# Substitutions at the interface between a nanobody and a NifU domain protein

## The starting design and its footprint

The starting design is a 122-residue nanobody that sits against a largely helical surface of a bacterial NIF system FeS cluster assembly NifU C-terminal domain-containing protein. None of the binders described here has been made or tested; their structures and binding effects are all predictions.

Target sequence: MPARANTNTAAEPAGHGASGQPAARSHAATRERIGTIINLIRPAVQSDGGDVEFVEFTPGGVVRIRLHGACVGCPSSIITLKSGIERNLRDHVPEVVRVEAVE

Starting design: QVQLVESGGGLVQPGGSLRLSCAASGFELEFLWMTWVRQAPGKGPEWIADIYLKETRIRDDSTKGRFTISRDNAKNTLYLQMTSLKPEDTALYYCTAGLHLGDGSVFLPLYRGPGTQVTVSS

In silico complex, binder last:
Amino acid sequence: MPARANTNTAAEPAGHGASGQPAARSHAATRERIGTIINLIRPAVQSDGGDVEFVEFTPGGVVRIRLHGACVGCPSSIITLKSGIERNLRDHVPEVVRVEAVE
Amino acid sequence: QVQLVESGGGLVQPGGSLRLSCAASGFELEFLWMTWVRQAPGKGPEWIADIYLKETRIRDDSTKGRFTISRDNAKNTLYLQMTSLKPEDTALYYCTAGLHLGDGSVFLPLYRGPGTQVTVSS
Repeated sequence: MPARANTNTAAEPAGHGASGQPAARSHAATRERIGTIINLIRPAVQSDGGDVEFVEFTPGGVVRIRLHGACVGCPSSIITLKSGIERNLRDHVPEVVRVEAVE
Repeated sequence: QVQLVESGGGLVQPGGSLRLSCAASGFELEFLWMTWVRQAPGKGPEWIADIYLKETRIRDDSTKGRFTISRDNAKNTLYLQMTSLKPEDTALYYCTAGLHLGDGSVFLPLYRGPGTQVTVSS
């Protein structure tokens, strides 16, 4: 893998809105952003014979997902997918505390 | 429909410049690991640059100081700025989108564009 170059591109103002008074993202808007990110992952899971369902985003920051099909019976695939979803969500949605797989 | 479409290639003289674009539709490229790859006739694919969040990486040994990757999330478009072009840069240039899973050792490829031809010739 090539070495990572430090970027000095424009810093994005994390955690602040575009206005002079920062506005917190609403729970509904955050849920929509989470759904968008999860939907990016679904086609690859579906091509492997499974699926990922976004179940809920709690007030406490927990994202609950349900795994379907072939990925349900493979623990290492479940761990890889759950932790991968969690990493990708937390990169873009700091309100997310953790991801849990539910029945 | 979900797609990546590259543009901005063409015929250019040595020493010239081109700006390639990779426009995404049907998904937001902001959340993805975006990569430029090139492939010359009869050769394997060659990674050029990638961008994720605020971090960029550029191939150090074949494009040193000549290529810059950038992204405009409002236009949902990835760019490759190419300068001081050489005949060796002649290739099909295409973009890809993906994600890293697990501890980052697993790469999930999602989308690839058809590419845009760059030909550097006098």

Numbering is sequential along each chain, not by an antibody scheme, and residues belong to the binder unless marked as the target's. In CDR1, F27, F31 and L32 gather around target L40, while E30 forms a salt bridge with target R33. In CDR2, Y52 and L53 meet target D91 and H92. CDR3 lays L99 against target I41 and L108 against target A44, and reaches target T80, G84 and N88. Each step modifies the working design, the best variant so far, and is compared with it.

## CDR1 and the periphery

With E28V, binding is expected to stay about level with the starting design. The glutamate only grazes target T36 and L40, and the valine only L40. The pose shifts, breaking the E30 salt bridge while Y111 gains a hydrogen bond to the backbone of target L40, so gains and losses may cancel. The substitution is not kept.

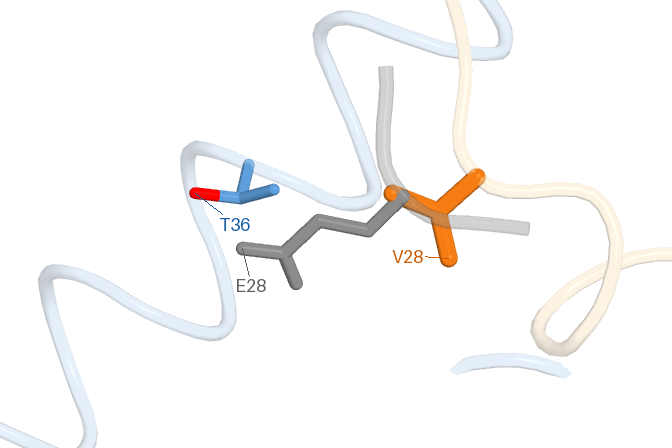
E28V beside target T36, with the old side chain in gray, the new one in orange and target residues in blue. Throughout, dashed lines are the polar contacts of just the one model drawn; the text follows the consensus of the predictions, so the two can differ.

F31E moves modelled binding neither clearly up nor down, and F31 stays. The ring's packing against target R33, T36, I37, L40 and H92 disappears, but the backbone keeps its hydrogen bond to target H92 and adds one to N88. In the shifted pose, new CDR3 contacts, including L110 against target I41, may compensate.

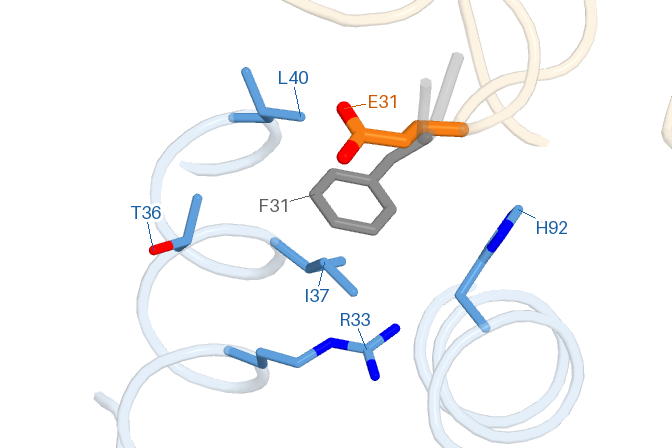
F31E with target R33, T36, I37, L40 and H92.

R57E appears inconsequential for predicted binding and is set aside. Although the pose shifts, neither side chain at this CDR2 position holds a lasting contact with the target, which probably explains why reversing the charge matters so little.

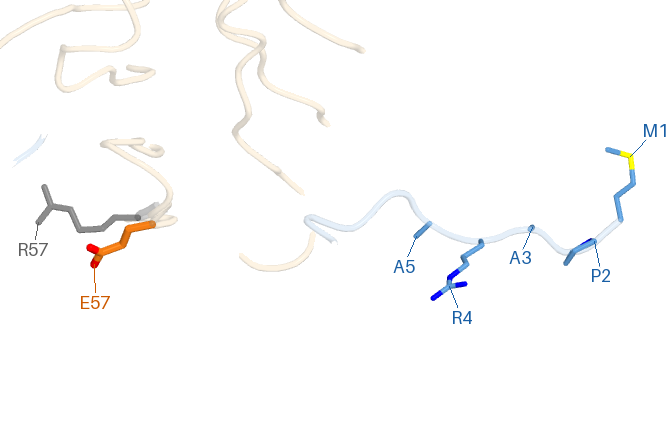
R57E with target residues M1 to A5.

## The middle of CDR3 and position 31

What G102P does, in the prediction, is strengthen binding. Glycine's backbone hydrogen bond with target T80 gives way to proline packing against target R87. As the pose shifts, L99 gains target G84 and I85, while the E30 salt bridge is lost. Proline restricts the backbone and may hold the loop in a shape that seats L99 better. This variant becomes the working design.

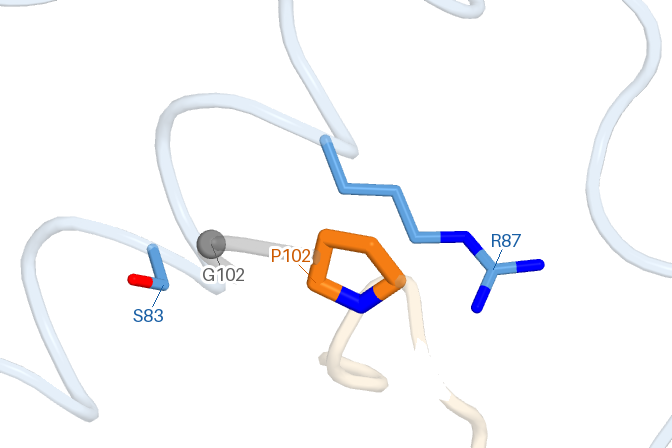
G102P with target S83 and R87, the old binder laid onto the new pose.

After E28D/S105D, binding is expected to remain about the same, and neither substitution is retained. D28 skims target L40 as the glutamate does, and position 105, previously without a stable contact, now brushes target P2 and R4. H100 gains a hydrogen bond to target R87, but Y52 loses those to target N88 and H92, plausibly an even exchange.

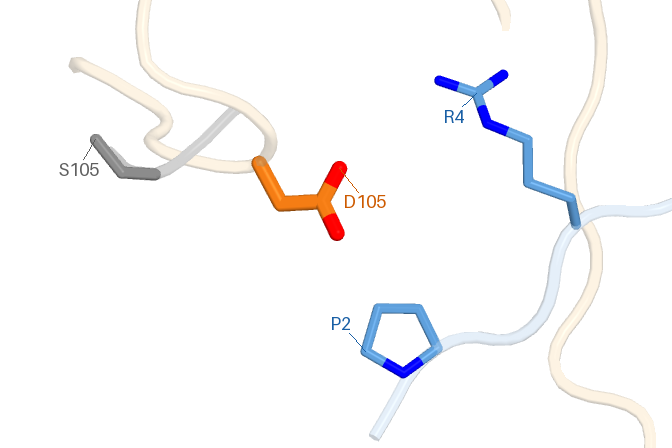
S105D with target P2 and R4, the old binder laid onto the new pose.

F31L/V106R moves computed binding upward, and both substitutions are carried forward. Leucine preserves phenylalanine's packing against target L40 and H92 and its backbone hydrogen bonds, while arginine gives up valine's marginal contact with target T80. The pose shifts, and H100 engages target R87 by packing and hydrogen bonding. This rearrangement may underlie the gain, which cannot be assigned to either substitution alone.

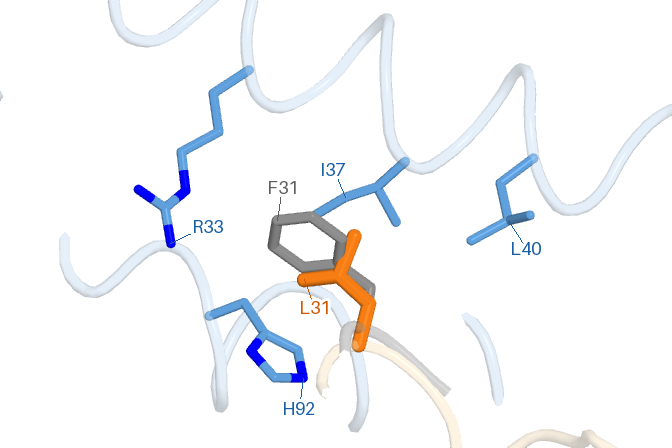
F31L with target R33, I37, L40 and H92.

## The surfaces around target D91 and L40

L53T appears detrimental to predicted binding, so L53 remains. Leucine rests against target D91, whereas threonine only grazes target H92. The shorter, more polar side chain probably cannot cover the same surface.

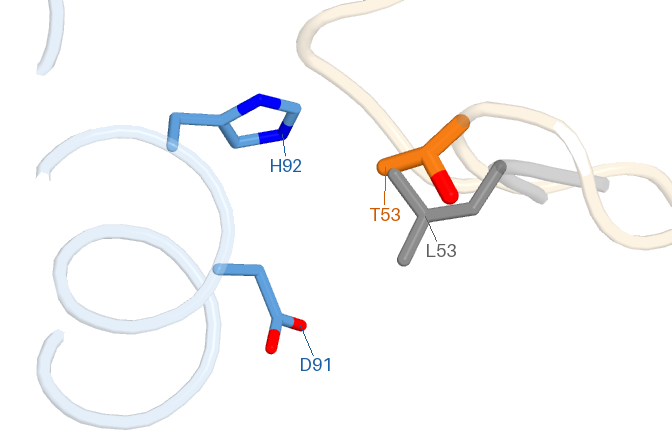
L53T with target D91 and H92.

The modelled effect of L31F/L101G is to reduce binding sharply, and the pair is rejected. The binder adopts a different pose, in which F31 adds packing against target R33, T36 and I37 but lacks the backbone hydrogen bond to target N88. G101 exchanges leucine's packing against target T80 for a backbone hydrogen bond to target R87. Since earlier working designs accommodate F31, suspicion falls on a CDR3 loosened by glycine, although this step does not isolate it.

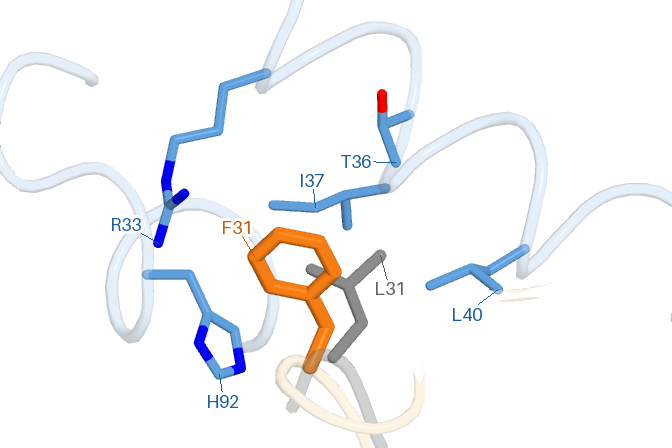
L31F with target R33, T36, I37, L40 and H92, the old binder laid onto the new pose.

With L32Y, binding is expected to fall far below that of the working design, which keeps L32. Leucine lies against target L40, whereas the tyrosine variant cannot be placed reliably on the target. A bulky ring may not fit here, but there are no dependable contacts to confirm this.

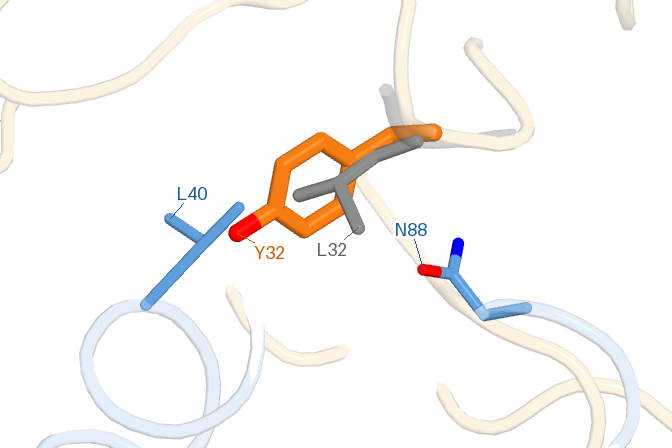
L32Y with target L40 and N88, the variant laid onto the earlier design's pose.

Y111F moves modelled binding downward and is not adopted. Tyrosine packs against target A44 and hydrogen bonds to the backbone of target L40. Phenylalanine packs against that leucine but has no hydroxyl to offer it, and L31 loses its own packing there. The hydroxyl thus seems to anchor this end of CDR3.

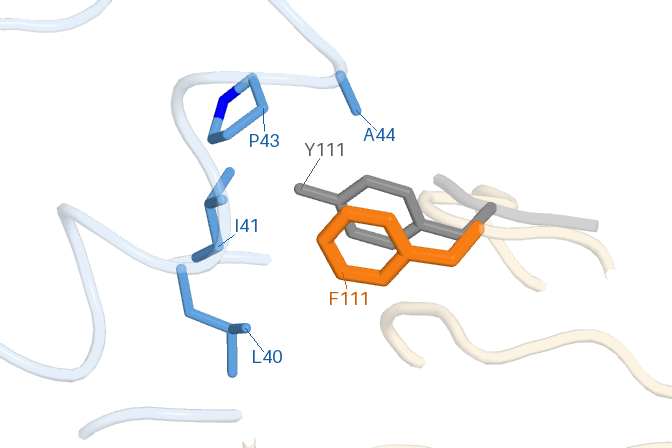
Y111F with target L40, I41, P43 and A44.

## The surface around target I41 and N88

L53I/L99H appears severely detrimental to predicted binding and is discarded. In the working design, L53 contacts target D91, and L99 lies among target I41, G84 and N88; the variant has no reliable pose. A polar imidazole may suit the site of L99 poorly, but its effect cannot be separated from the altered branching at position 53.

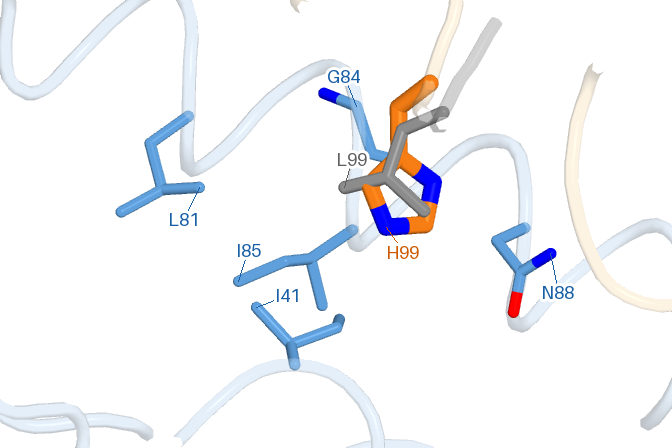
L99H with target I41, L81, G84, I85 and N88.

What E30D/L99I does, by computation, is weaken binding, and neither substitution is kept. Both acids at position 30 merely brush target H92. Isoleucine retains target I41 but loses G84 and N88, and H100 lets go of target R87, although L31 and Y52 gain contacts. Branching nearer the backbone may stop residue 99 from spanning the site, though the paired change leaves this unproven.

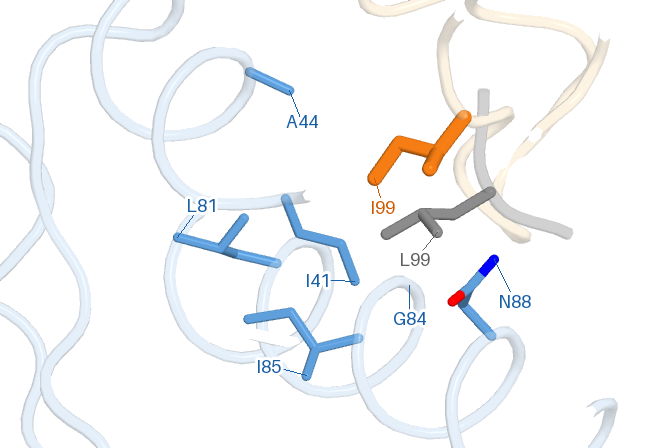
L99I with target I41, A44, L81, G84, I85 and N88.

Once L31T/L110F is introduced, binding is expected to decrease, so both leucines stay. Threonine keeps the backbone hydrogen bonds to target N88 and H92 but loses the packing against L40 and H92. F110 contacts target I41 and A44 as leucine does, while H100 no longer packs against target R87 in the shifted pose. Because F31E sheds similar packing without evident cost, position 31 need not be the cause.

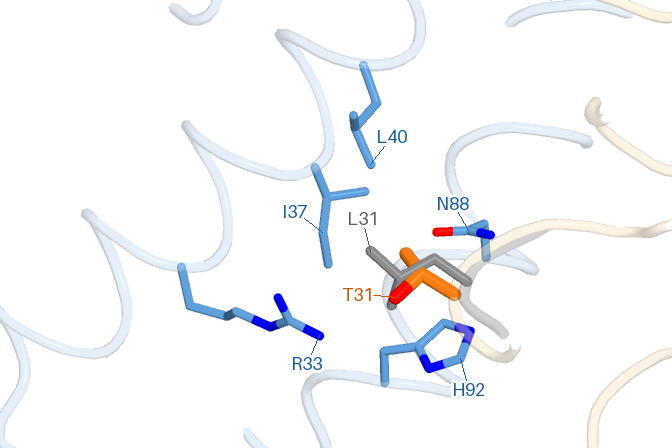
L31T with target R33, I37, L40, N88 and H92.

## The polar face around target R87

Y52R moves predicted binding downward, and Y52 is retained. Tyrosine packs against target D91 and hydrogen bonds to both D91 and H92. Arginine forms a salt bridge with target D91 but brings its positive charge close to target R87. Repulsion and the loss of tyrosine's contacts probably outweigh the new ion pair.

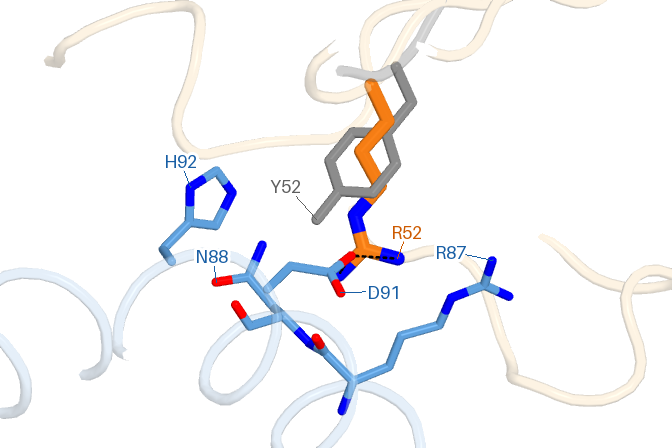
Y52R with target R87, N88, D91 and H92.

H100P appears beneficial to modelled binding and enters the working design. Proline forfeits histidine's hydrogen bond to target R87 but packs against both R87 and N88. Elsewhere, Y52 gains a hydrogen bond to target N88, Y111 gains one to the backbone of target A44, and L108 reaches target T80. As at position 102, a stiffer backbone may help neighbouring residues settle.

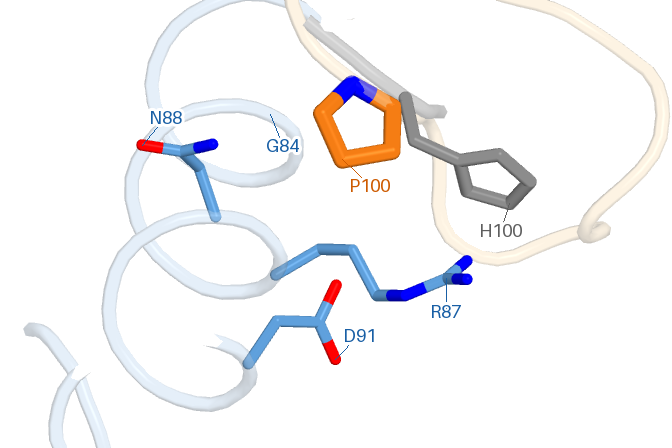
H100P with target G84, R87, N88 and D91.

## Side chains facing the target helices

The computed effect of Y111I is to reduce binding, and tyrosine stays. Isoleucine still packs against target A44 but cannot make the hydrogen bonds to the backbones of target L40 and A44. The pose shifts, bringing V2 against target P43 while F27 and L32 lose target L40. Together with Y111F, this suggests that hydrophobic bulk alone is insufficient here.

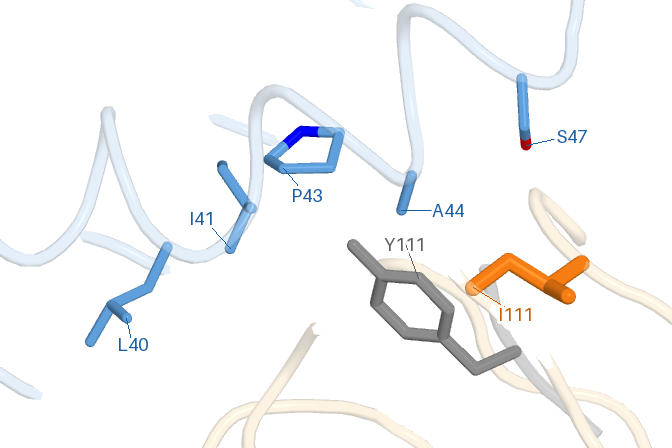
Y111I with target L40, I41, P43, A44 and S47.

With L53N, binding is expected to decline, and the working design is unchanged. Leucine's packing against target D91 dwindles to glancing contacts with D91 and H92. Y52 also loses its hydrogen bond to target H92, and P100 its packing against target N88. As with threonine, a polar side chain seems a poor replacement, even beside a charged target residue.

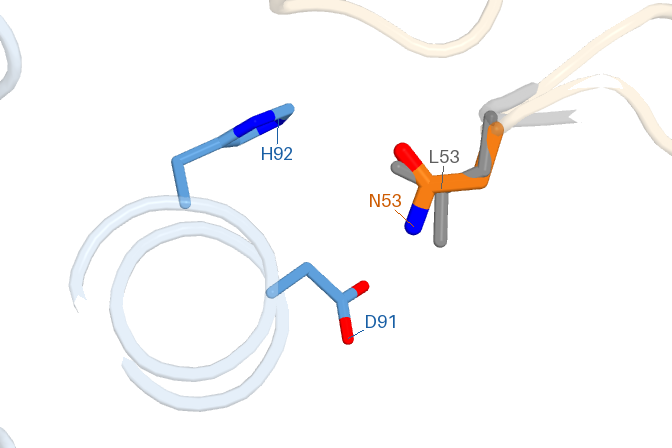
L53N with target D91 and H92.

L32Y, now in the presence of P100, moves predicted binding far downward and is again rejected. Leucine's contact with target L40 gives way to a complex with no dependable arrangement. The repetition suggests that the difficulty lies with tyrosine at this position, whether residue 100 is histidine or proline.

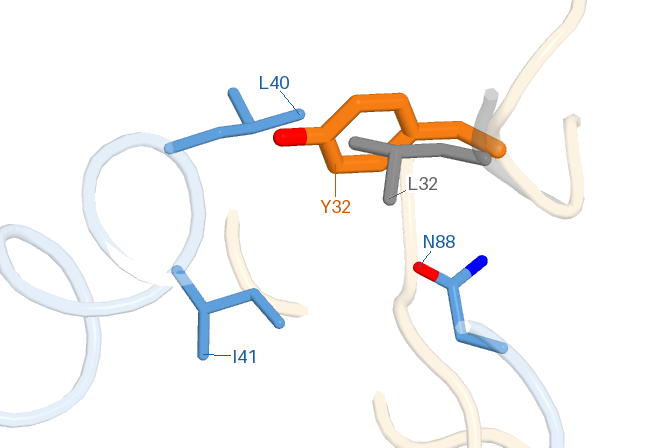
L32Y with target L40, I41 and N88, the variant laid onto the earlier design's pose.

L99R appears strongly detrimental to modelled binding and is not kept. Leucine nestles among target I41, G84, I85 and N88, whereas arginine holds no lasting contact and the binder takes a different pose. This largely nonpolar site probably cannot accommodate a long, charged side chain.

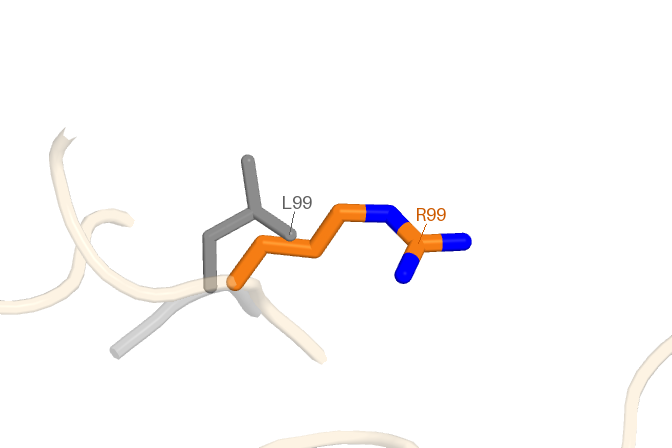
L99R, the old binder laid onto the new pose, with no target residue close enough to be drawn.

## The interface as a whole

The best design of the series carries F31L/H100P/P102 in place of the original residues, that is, F31L/H100P/G102P, together with V106R. It is predicted to bind far better than the starting design, and its interface is modelled with confidence.

Final design: QVQLVESGGGLVQPGGSLRLSCAASGFELELLWMTWVRQAPGKGPEWIADIYLKETRIRDDSTKGRFTISRDNAKNTLYLQMTSLKPEDTALYYCTAGLPLPDGSRFLPLYRGPGTQVTVSS

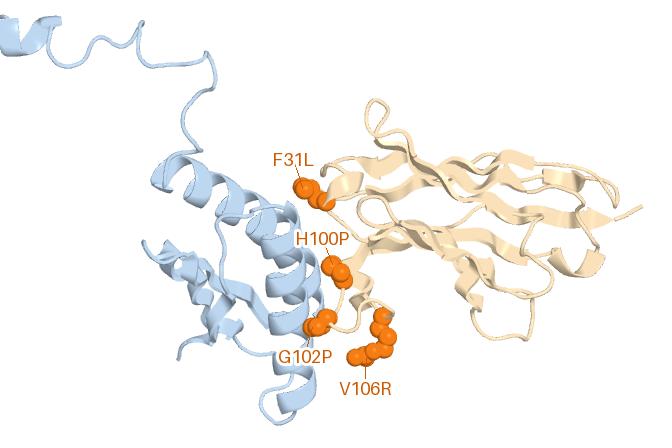
The final complex, with the target in pale blue, the binder in pale orange and the side chains that differ from the start as orange spheres.

The predictions favor a binder that covers the target's helices with nonpolar side chains of fitting size. F27, L31 and L32 surround target L40, L110 covers target I41 and A44, and L101 and L108 meet target T80. Leucine at position 99 reaches from target I41 across to G84, I85 and N88. Prolines are favored at positions 100 and 102, probably because they steady CDR3 along target S83, R87 and N88. Tyrosines are favored where packing and hydrogen bonding coincide: Y52 at target N88, D91 and H92, and Y111 at the backbone of target L40 and A44.

The predictions disfavor tyrosine at position 32, short polar residues at 53, arginine at 52 or 99, and loss of the hydroxyl at 111. Histidine or isoleucine at 99 and glycine at 101 are also suspect, although each appears only alongside another substitution. The changes examined at peripheral positions 28, 57 and 105 leave predicted binding much as it is.